Designing a minibinder for a DUF2141 domain-containing protein

The binder covers a surface made mostly of loops, mixing nonpolar and charged side chains, on a DUF2141 domain-containing protein from Verrucomicrobiota. All structures and outcomes here are computed predictions, plausible but untested by experiment.

Target sequence: MKRFALLFALFPLISQAADLTITVTGIRNDNGKIAALAFTQDQGFPDRVNQAFAQAQVNAQKGTVTLTIKNVPAGKVALTVLHDEDGDGKLRKNLLGIPQEGVGMTGKPLGNRAPKFQEAVIEIKDDEKKTIALKYW

Starting binder, 67 residues: GPYLELSNYSFRELMELPGMTFEEAFREILRRHGIDFDSEEGQREYRENRREYLRNPDYPEFDDDLQ

Here is the predicted structure of the unmutated complex.
Amino acid sequence: MKRFALLFALFPLISQAADLTITVTGIRNDNGKIAALAFTQDQGFPDRVNQAFAQAQVNAQKGTVTLTIKNVPAGKVALTVLHDEDGDGKLRKNLLGIPQEGVGMTGKPLGNRAPKFQEAVIEIKDDEKKTIALKYW
Amino acid sequence: GPYLELSNYSFRELMELPGMTFEEAFREILRRHGIDFDSEEGQREYRENRREYLRNPDYPEFDDDLQ
């Protein structure tokens, strides 16, 4: 039976996946890890690793590192980067919720207010390269 | 509960309430963390966080559920 090819032609409702190579700049020290997170919805944005659609992590290096988030869906995606200096998978914050470690995102420049998901959204079509600078407060 | 139930407000939202002072809002934050305002820890946290707030009153407030 050599006719199985006819059954797969009409289910492309799922977006294509892309690999995103991210150059993270402005890293202030070698402590811990740099995490890059991809969000397709606002839940967990900007910093909840367990609610990101996809993620990647590397050991931190002062200055610049490069890492790749694999299998990010094409379409609207917000990217964030975190400097997890303790290496514990969490962004350290004071009691007011102010990050004590570096944060960066795509889209609009990260200001002094908590970012909104829509401000970080970019359109992904295929494998891409992005540069994201960390901001420390 | 009414809109005056403070546990439902972020720190930024607390600071936007009419008549709310930094100290009053921060006492609520300490209460949520089980820290006595009058303790050494509470007073240290108050001074340190007040200094940070005055330096940047438009600070980014991130959710804190993964400490």

Each step makes changes to the binder and compares the variant with the reference, the best design so far.

1. What is the predicted binding consequence of p.Pro60Phe + p.Glu61Phe? Result: Reduced binding. The binder's loop residue Pro60 rests against target Asn112, Arg113 and Trp137, while Glu61 only grazes the surface. The variant cannot be placed reliably, perhaps because the loop loses proline's rigidity or cannot accommodate both rings.

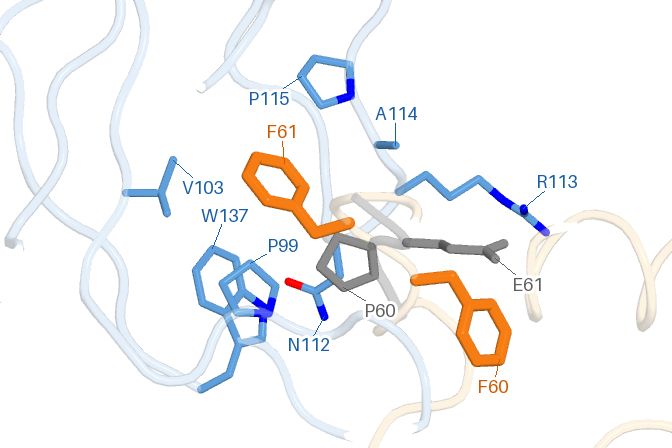
The p.Pro60Phe + p.Glu61Phe changes near target Asn112, Arg113 and Trp137, with old side chains gray, new ones orange and target residues blue. Throughout, dashed lines are the polar contacts of just the one model drawn; some don't hold up in repeat predictions, and the text doesn't count them.

2. What is p.Asn49Ser + p.Asp63Glu expected to do to binding? Result: It enhances binding and becomes the reference. In the binder's third helix, Ser49 keeps Asn49's contact with target Leu96 but loses its hydrogen bond to Asn94. In the loop, Glu63 lacks Asp63's backbone hydrogen bond to target Lys93. Binder Pro60 now reaches Ile98, and Asp65 gains a salt bridge with Lys93, though it also nears the like-charged Asp47. These gains may outweigh the losses.

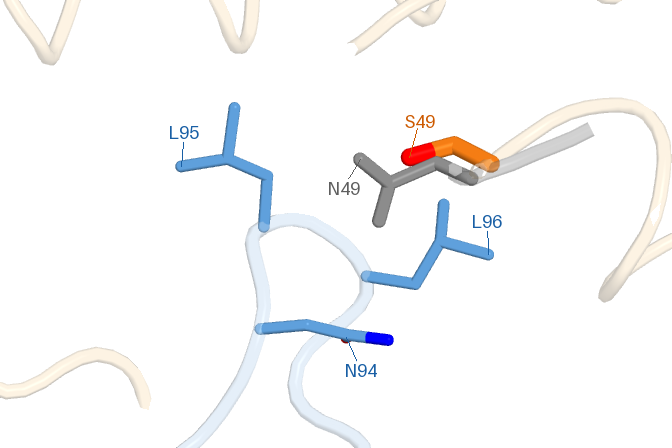
The p.Asn49Ser change beside target Asn94, Leu95 and Leu96.

3. Would ordering p.Glu61Phe + p.Phe62Met give me a better predicted binder? Result: No, a far worse one, with no dependable binding position. Binder Phe62 normally nestles among target Pro46, Leu91, Lys93, Pro99, Val103, Ala114 and Pro115. Flexible methionine may fill this largely nonpolar pocket poorly, although Phe61 could also be responsible.

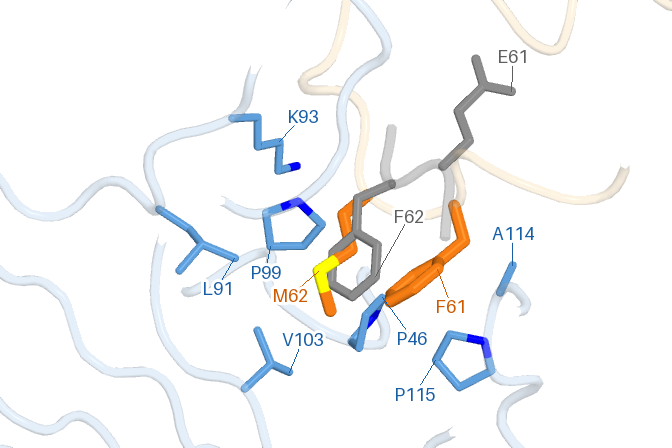
The p.Glu61Phe + p.Phe62Met changes near target Pro46, Leu91, Pro99 and Val103.

4. Does p.Phe26Gln enhance predicted binding? Result: No, it greatly reduces it. Phe26, in the binder's second helix, covers target Leu95 and Leu96. With glutamine there, the docking becomes uncertain, suggesting that these leucines need a nonpolar partner.

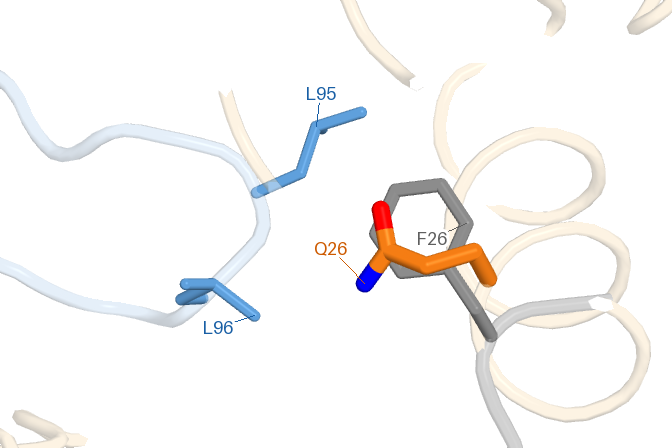
The p.Phe26Gln change beside target Leu95 and Leu96.

5. How would you summarise the modelled effect of p.Tyr59Trp + p.Phe62Met? Result: Greatly reduced binding, with no trustworthy arrangement of the complex. Binder Tyr59 lies against target Leu96 and Ile98, so this pair disturbs both that contact and the Phe62 pocket. Either change could account for the loss.

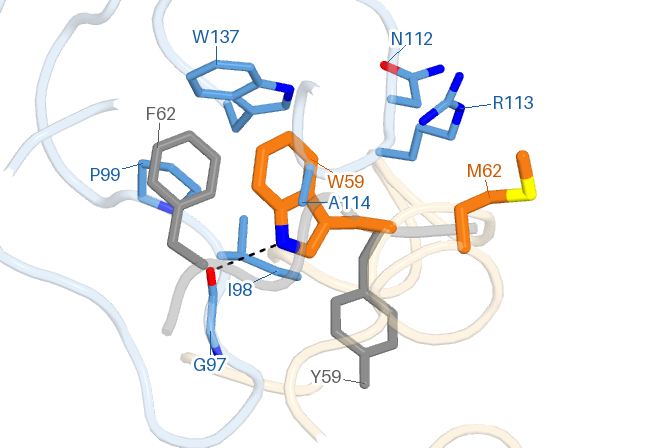
The p.Tyr59Trp + p.Phe62Met changes near target Gly97, Ile98, Pro99 and Trp137.

6. What does p.Pro18Phe do to predicted binding? Result: It enhances binding and is carried forward. Neither side chain at this first-helix position makes lasting contact with the target. Elsewhere, binder Glu16 gains a salt bridge with Arg113, while Pro60 leaves Ile98, Asn112 and Arg113. The effect seems indirect, and the contacts do not clearly explain it.

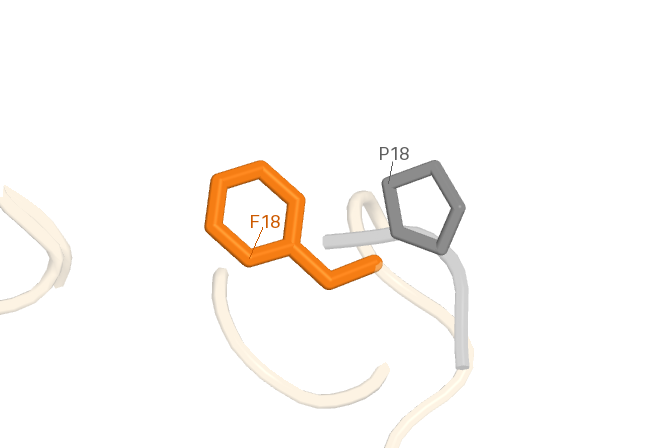
The p.Pro18Phe change, with no target residue near enough to draw.

7. Should I expect a better binder from p.Phe62Tyr? Result: No, a worse one. Tyr62 stays in the pocket and retains the backbone hydrogen bond to target Gly97, but trades contact with Val103 for Ala114. The added hydroxyl probably fits poorly in these nonpolar surroundings.

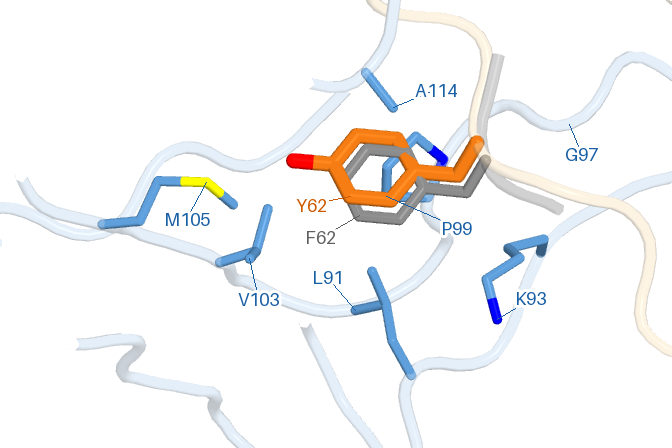
The p.Phe62Tyr change among target Leu91, Lys93, Pro99 and Val103.

8. Is p.Tyr59Trp + p.Pro60Ser predicted to enhance binding? Result: No, it sharply reduces it. In the reference, binder Tyr59 touches target Leu96 and Ile98 and hydrogen-bonds to the Leu96 backbone, while Pro60 meets Pro99, Leu110 and Trp137. The variant's placement is unresolved; a bulkier ring beside a more flexible serine may distort the loop.

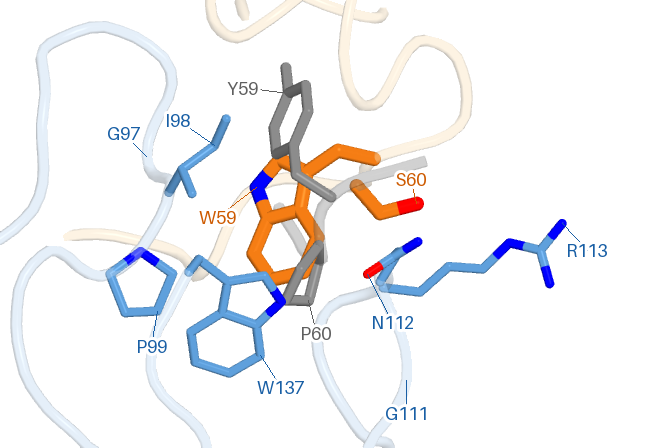
The p.Tyr59Trp + p.Pro60Ser changes near target Ile98, Pro99 and Trp137.

9. What is the computed binding consequence of p.Glu52Tyr + p.Asp65Phe? Result: Greatly reduced binding. Glu52, in the binder's third helix, hydrogen-bonds to target Asn94, and loop residue Asp65 forms salt bridges with Arg48 and Lys93. No convincing complex emerges, plausibly because uncharged rings cannot replace those acidic groups.

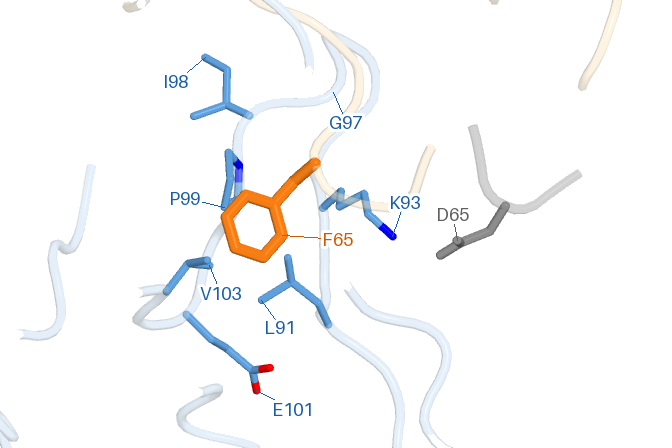
The p.Asp65Phe change near target Leu91 and Lys93, with the variant overlaid on the earlier design's pose.

10. How is p.Leu30Asn + p.Asp65Glu expected to affect binding? Result: It impairs binding. Position 30, in the binder's second helix, only brushes target Leu95 either way. The longer Glu65 keeps the salt bridge with Arg48 but misses Lys93. The binder's Glu16 also loses Arg113 and its Phe26 loses Leu96, which new contacts from Ile35 to Leu95 and Pro60 to Asn112 apparently cannot offset.

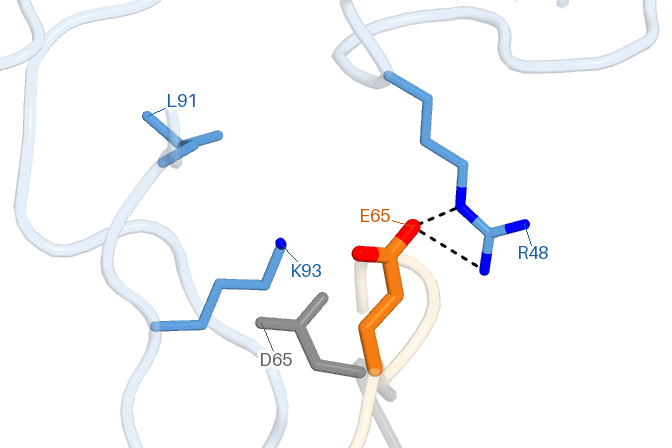
The p.Asp65Glu change beside target Arg48, Leu91 and Lys93.

11. Would ordering p.Glu63Asp give me a better predicted binder? Result: No, a roughly equivalent one, so Glu63 stays. Asp63 loses a faint contact with target Lys93. Binder Asp64 forms salt bridges with Arg48 and Lys93 as Asp65 releases Lys93, so neighbouring acids seem able to share this role. The reversal also hints that Ser49 matters more in step 2, though the background now differs.

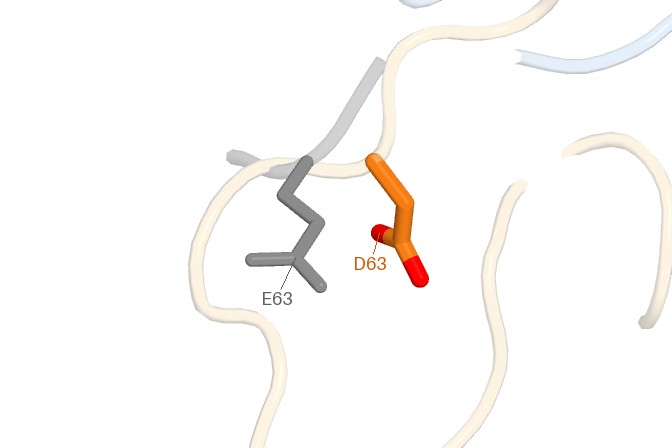
The p.Glu63Asp change, with no target residue within drawing range.

12. Does p.Asp58Tyr + p.Phe62Thr enhance modelled binding? Result: No, it reduces it severely, leaving the binder's position in doubt. Loop residue Asp58 only skims target Asn112, whereas Phe62 fills the pocket. Small, polar threonine is therefore the likelier cause, but it is not tested alone.

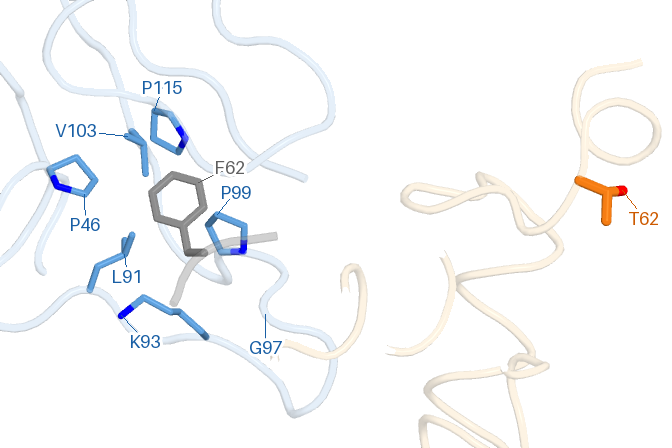
The p.Phe62Thr change among target Pro46, Leu91, Pro99 and Val103, with the variant overlaid on the earlier design's pose.

13. How would you summarise the predicted effect of p.Glu61Trp? Result: Greatly reduced binding, without a reliable docking. Binder Glu61 makes only glancing contacts with target Leu96, Gly97, Asn112, Arg113 and Ala114. A large ring may disrupt the loop here, or the negative charge near Arg113 may matter. Both readings also fit Phe61 in steps 1 and 3.

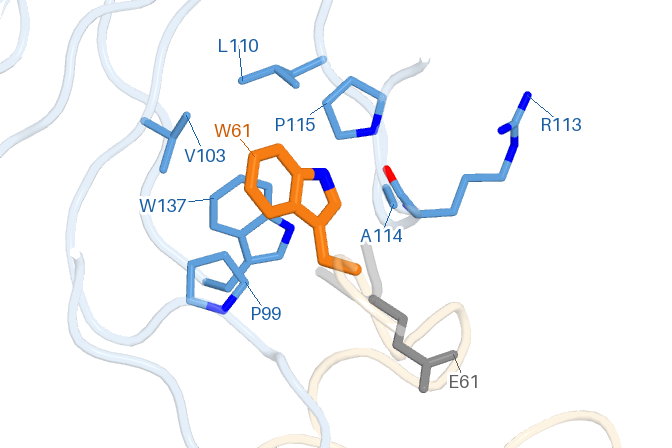
The p.Glu61Trp change near target Arg113, Ala114, Pro115 and Trp137.

14. What does p.Phe11Val + p.Ile29Trp do to computed binding? Result: It strongly impairs binding. Phe11, in the binder's first helix, meets target Leu96, and Ile29, in the second, meets Leu95. The variant has no well-defined placement; valine may leave a gap, or tryptophan may crowd the leucines.

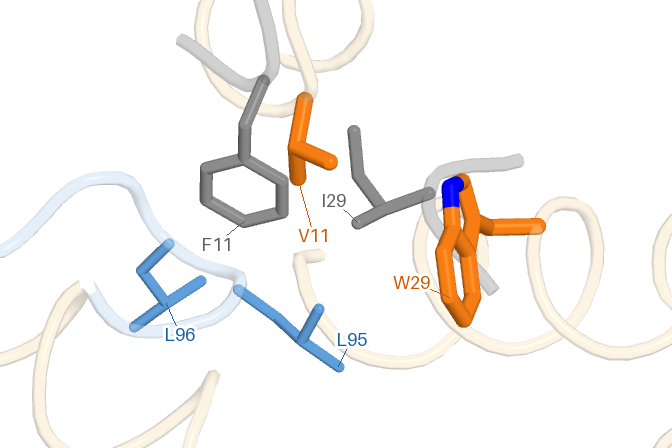
The p.Phe11Val + p.Ile29Trp changes beside target Leu95 and Leu96, with the variant overlaid on the earlier design's pose.

15. Should I expect a better binder from p.Asp58Val + p.Glu63Gln? Result: No, a far worse one, whose docking is uncertain. Binder Asp58 and Glu63 hardly reach target Asn112 and Lys93, respectively, so direct contacts explain little. Removing negative charge near basic target residues may contribute.

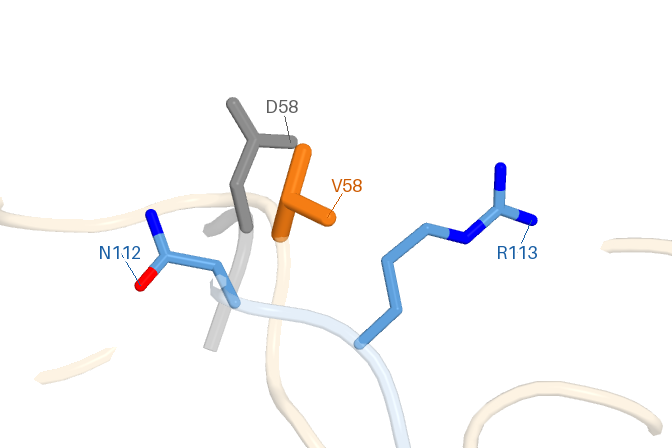
The p.Asp58Val change near target Asn112 and Arg113.

16. Is p.Phe11Met + p.Arg12Lys predicted to enhance binding? Result: Yes, greatly, and it becomes the reference. In the binder's first helix, Met11 preserves the contact with target Leu96. Arg12 presses against the like-charged target Arg113, whereas Lys12 has no lasting contact. Binder Glu16 loses its salt bridge, but Asp58 now meets Arg113, Asn56 hydrogen-bonds to the Asn112 backbone, and Pro60 regains Ile98. Relief of repulsion may let the loop settle, though neither change is isolated.

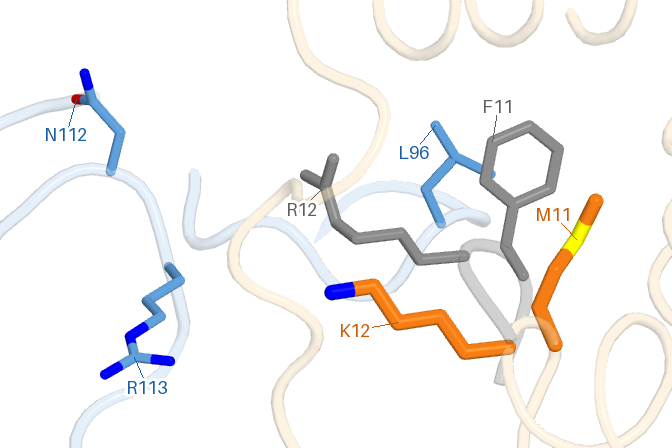
The p.Phe11Met + p.Arg12Lys changes near target Leu96, Asn112 and Arg113.

17. What is the predicted binding consequence of p.Ile29Phe + p.Tyr59Trp? Result: Greatly reduced binding. Binder Phe29 only grazes target Leu95, against which Ile29 sits firmly. Trp59 retains the contacts with Leu96 and Ile98 and hydrogen-bonds to the Leu96 backbone. A poorer fit at position 29 may contribute, but the contacts hardly explain so large a loss.

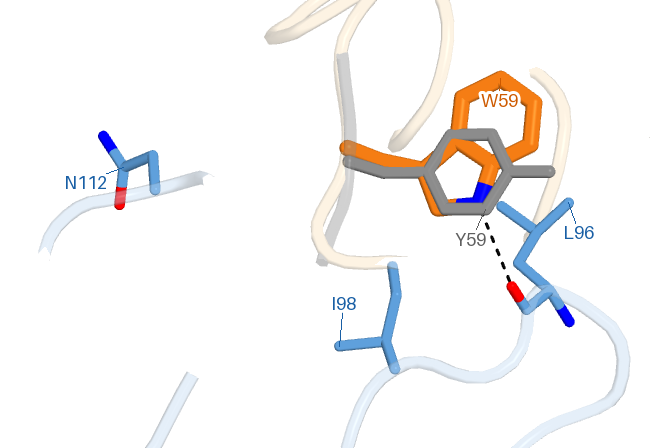
The p.Tyr59Trp change beside target Leu96, Ile98 and Asn112.

The best design comes from step 16 and carries p.Phe11Met + p.Arg12Lys + p.Pro18Phe + p.Asn49Ser + p.Asp63Glu. It is predicted to bind far better than the starting binder, with a confidently modelled interface.

Final sequence: GPYLELSNYSMKELMELFGMTFEEAFREILRRHGIDFDSEEGQREYRESRREYLRNPDYPEFEDDLQ

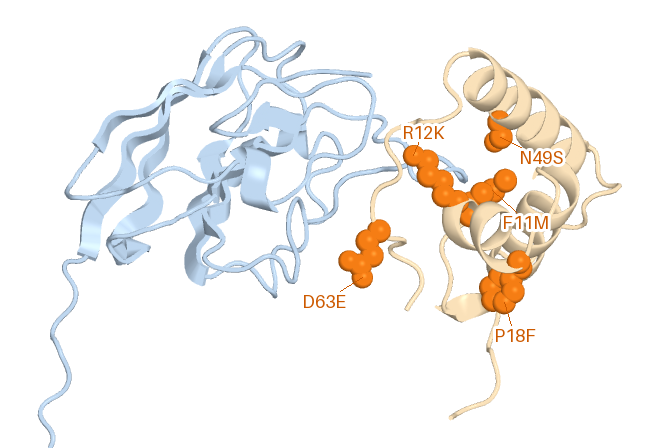
The final complex, with the target pale blue, the binder pale orange and side chains that differ from the start as orange spheres.

What does this target want from a binder? The predictions favor a nonpolar cradle for its Leu95 and Leu96, formed mainly by binder Met11, Phe22, Phe26 and Ile29, with a small serine nearby at 49. In the binder's loop, they favor Tyr59 against Leu96 and Ile98, Pro60 beside Pro99 and Trp137, and phenylalanine at 62 in the pocket, where even tyrosine does worse. Acidic side chains, particularly Asp65, suit target Arg48 and Lys93.

The predictions argue against polar glutamine at binder position 26, a large ring at 61 and, more tentatively, a positive charge pressed against target Arg113. Aromatics at 29, tryptophan at 59 and loss of the loop's acids also accompany weaker predicted binding, although each appears only alongside another change.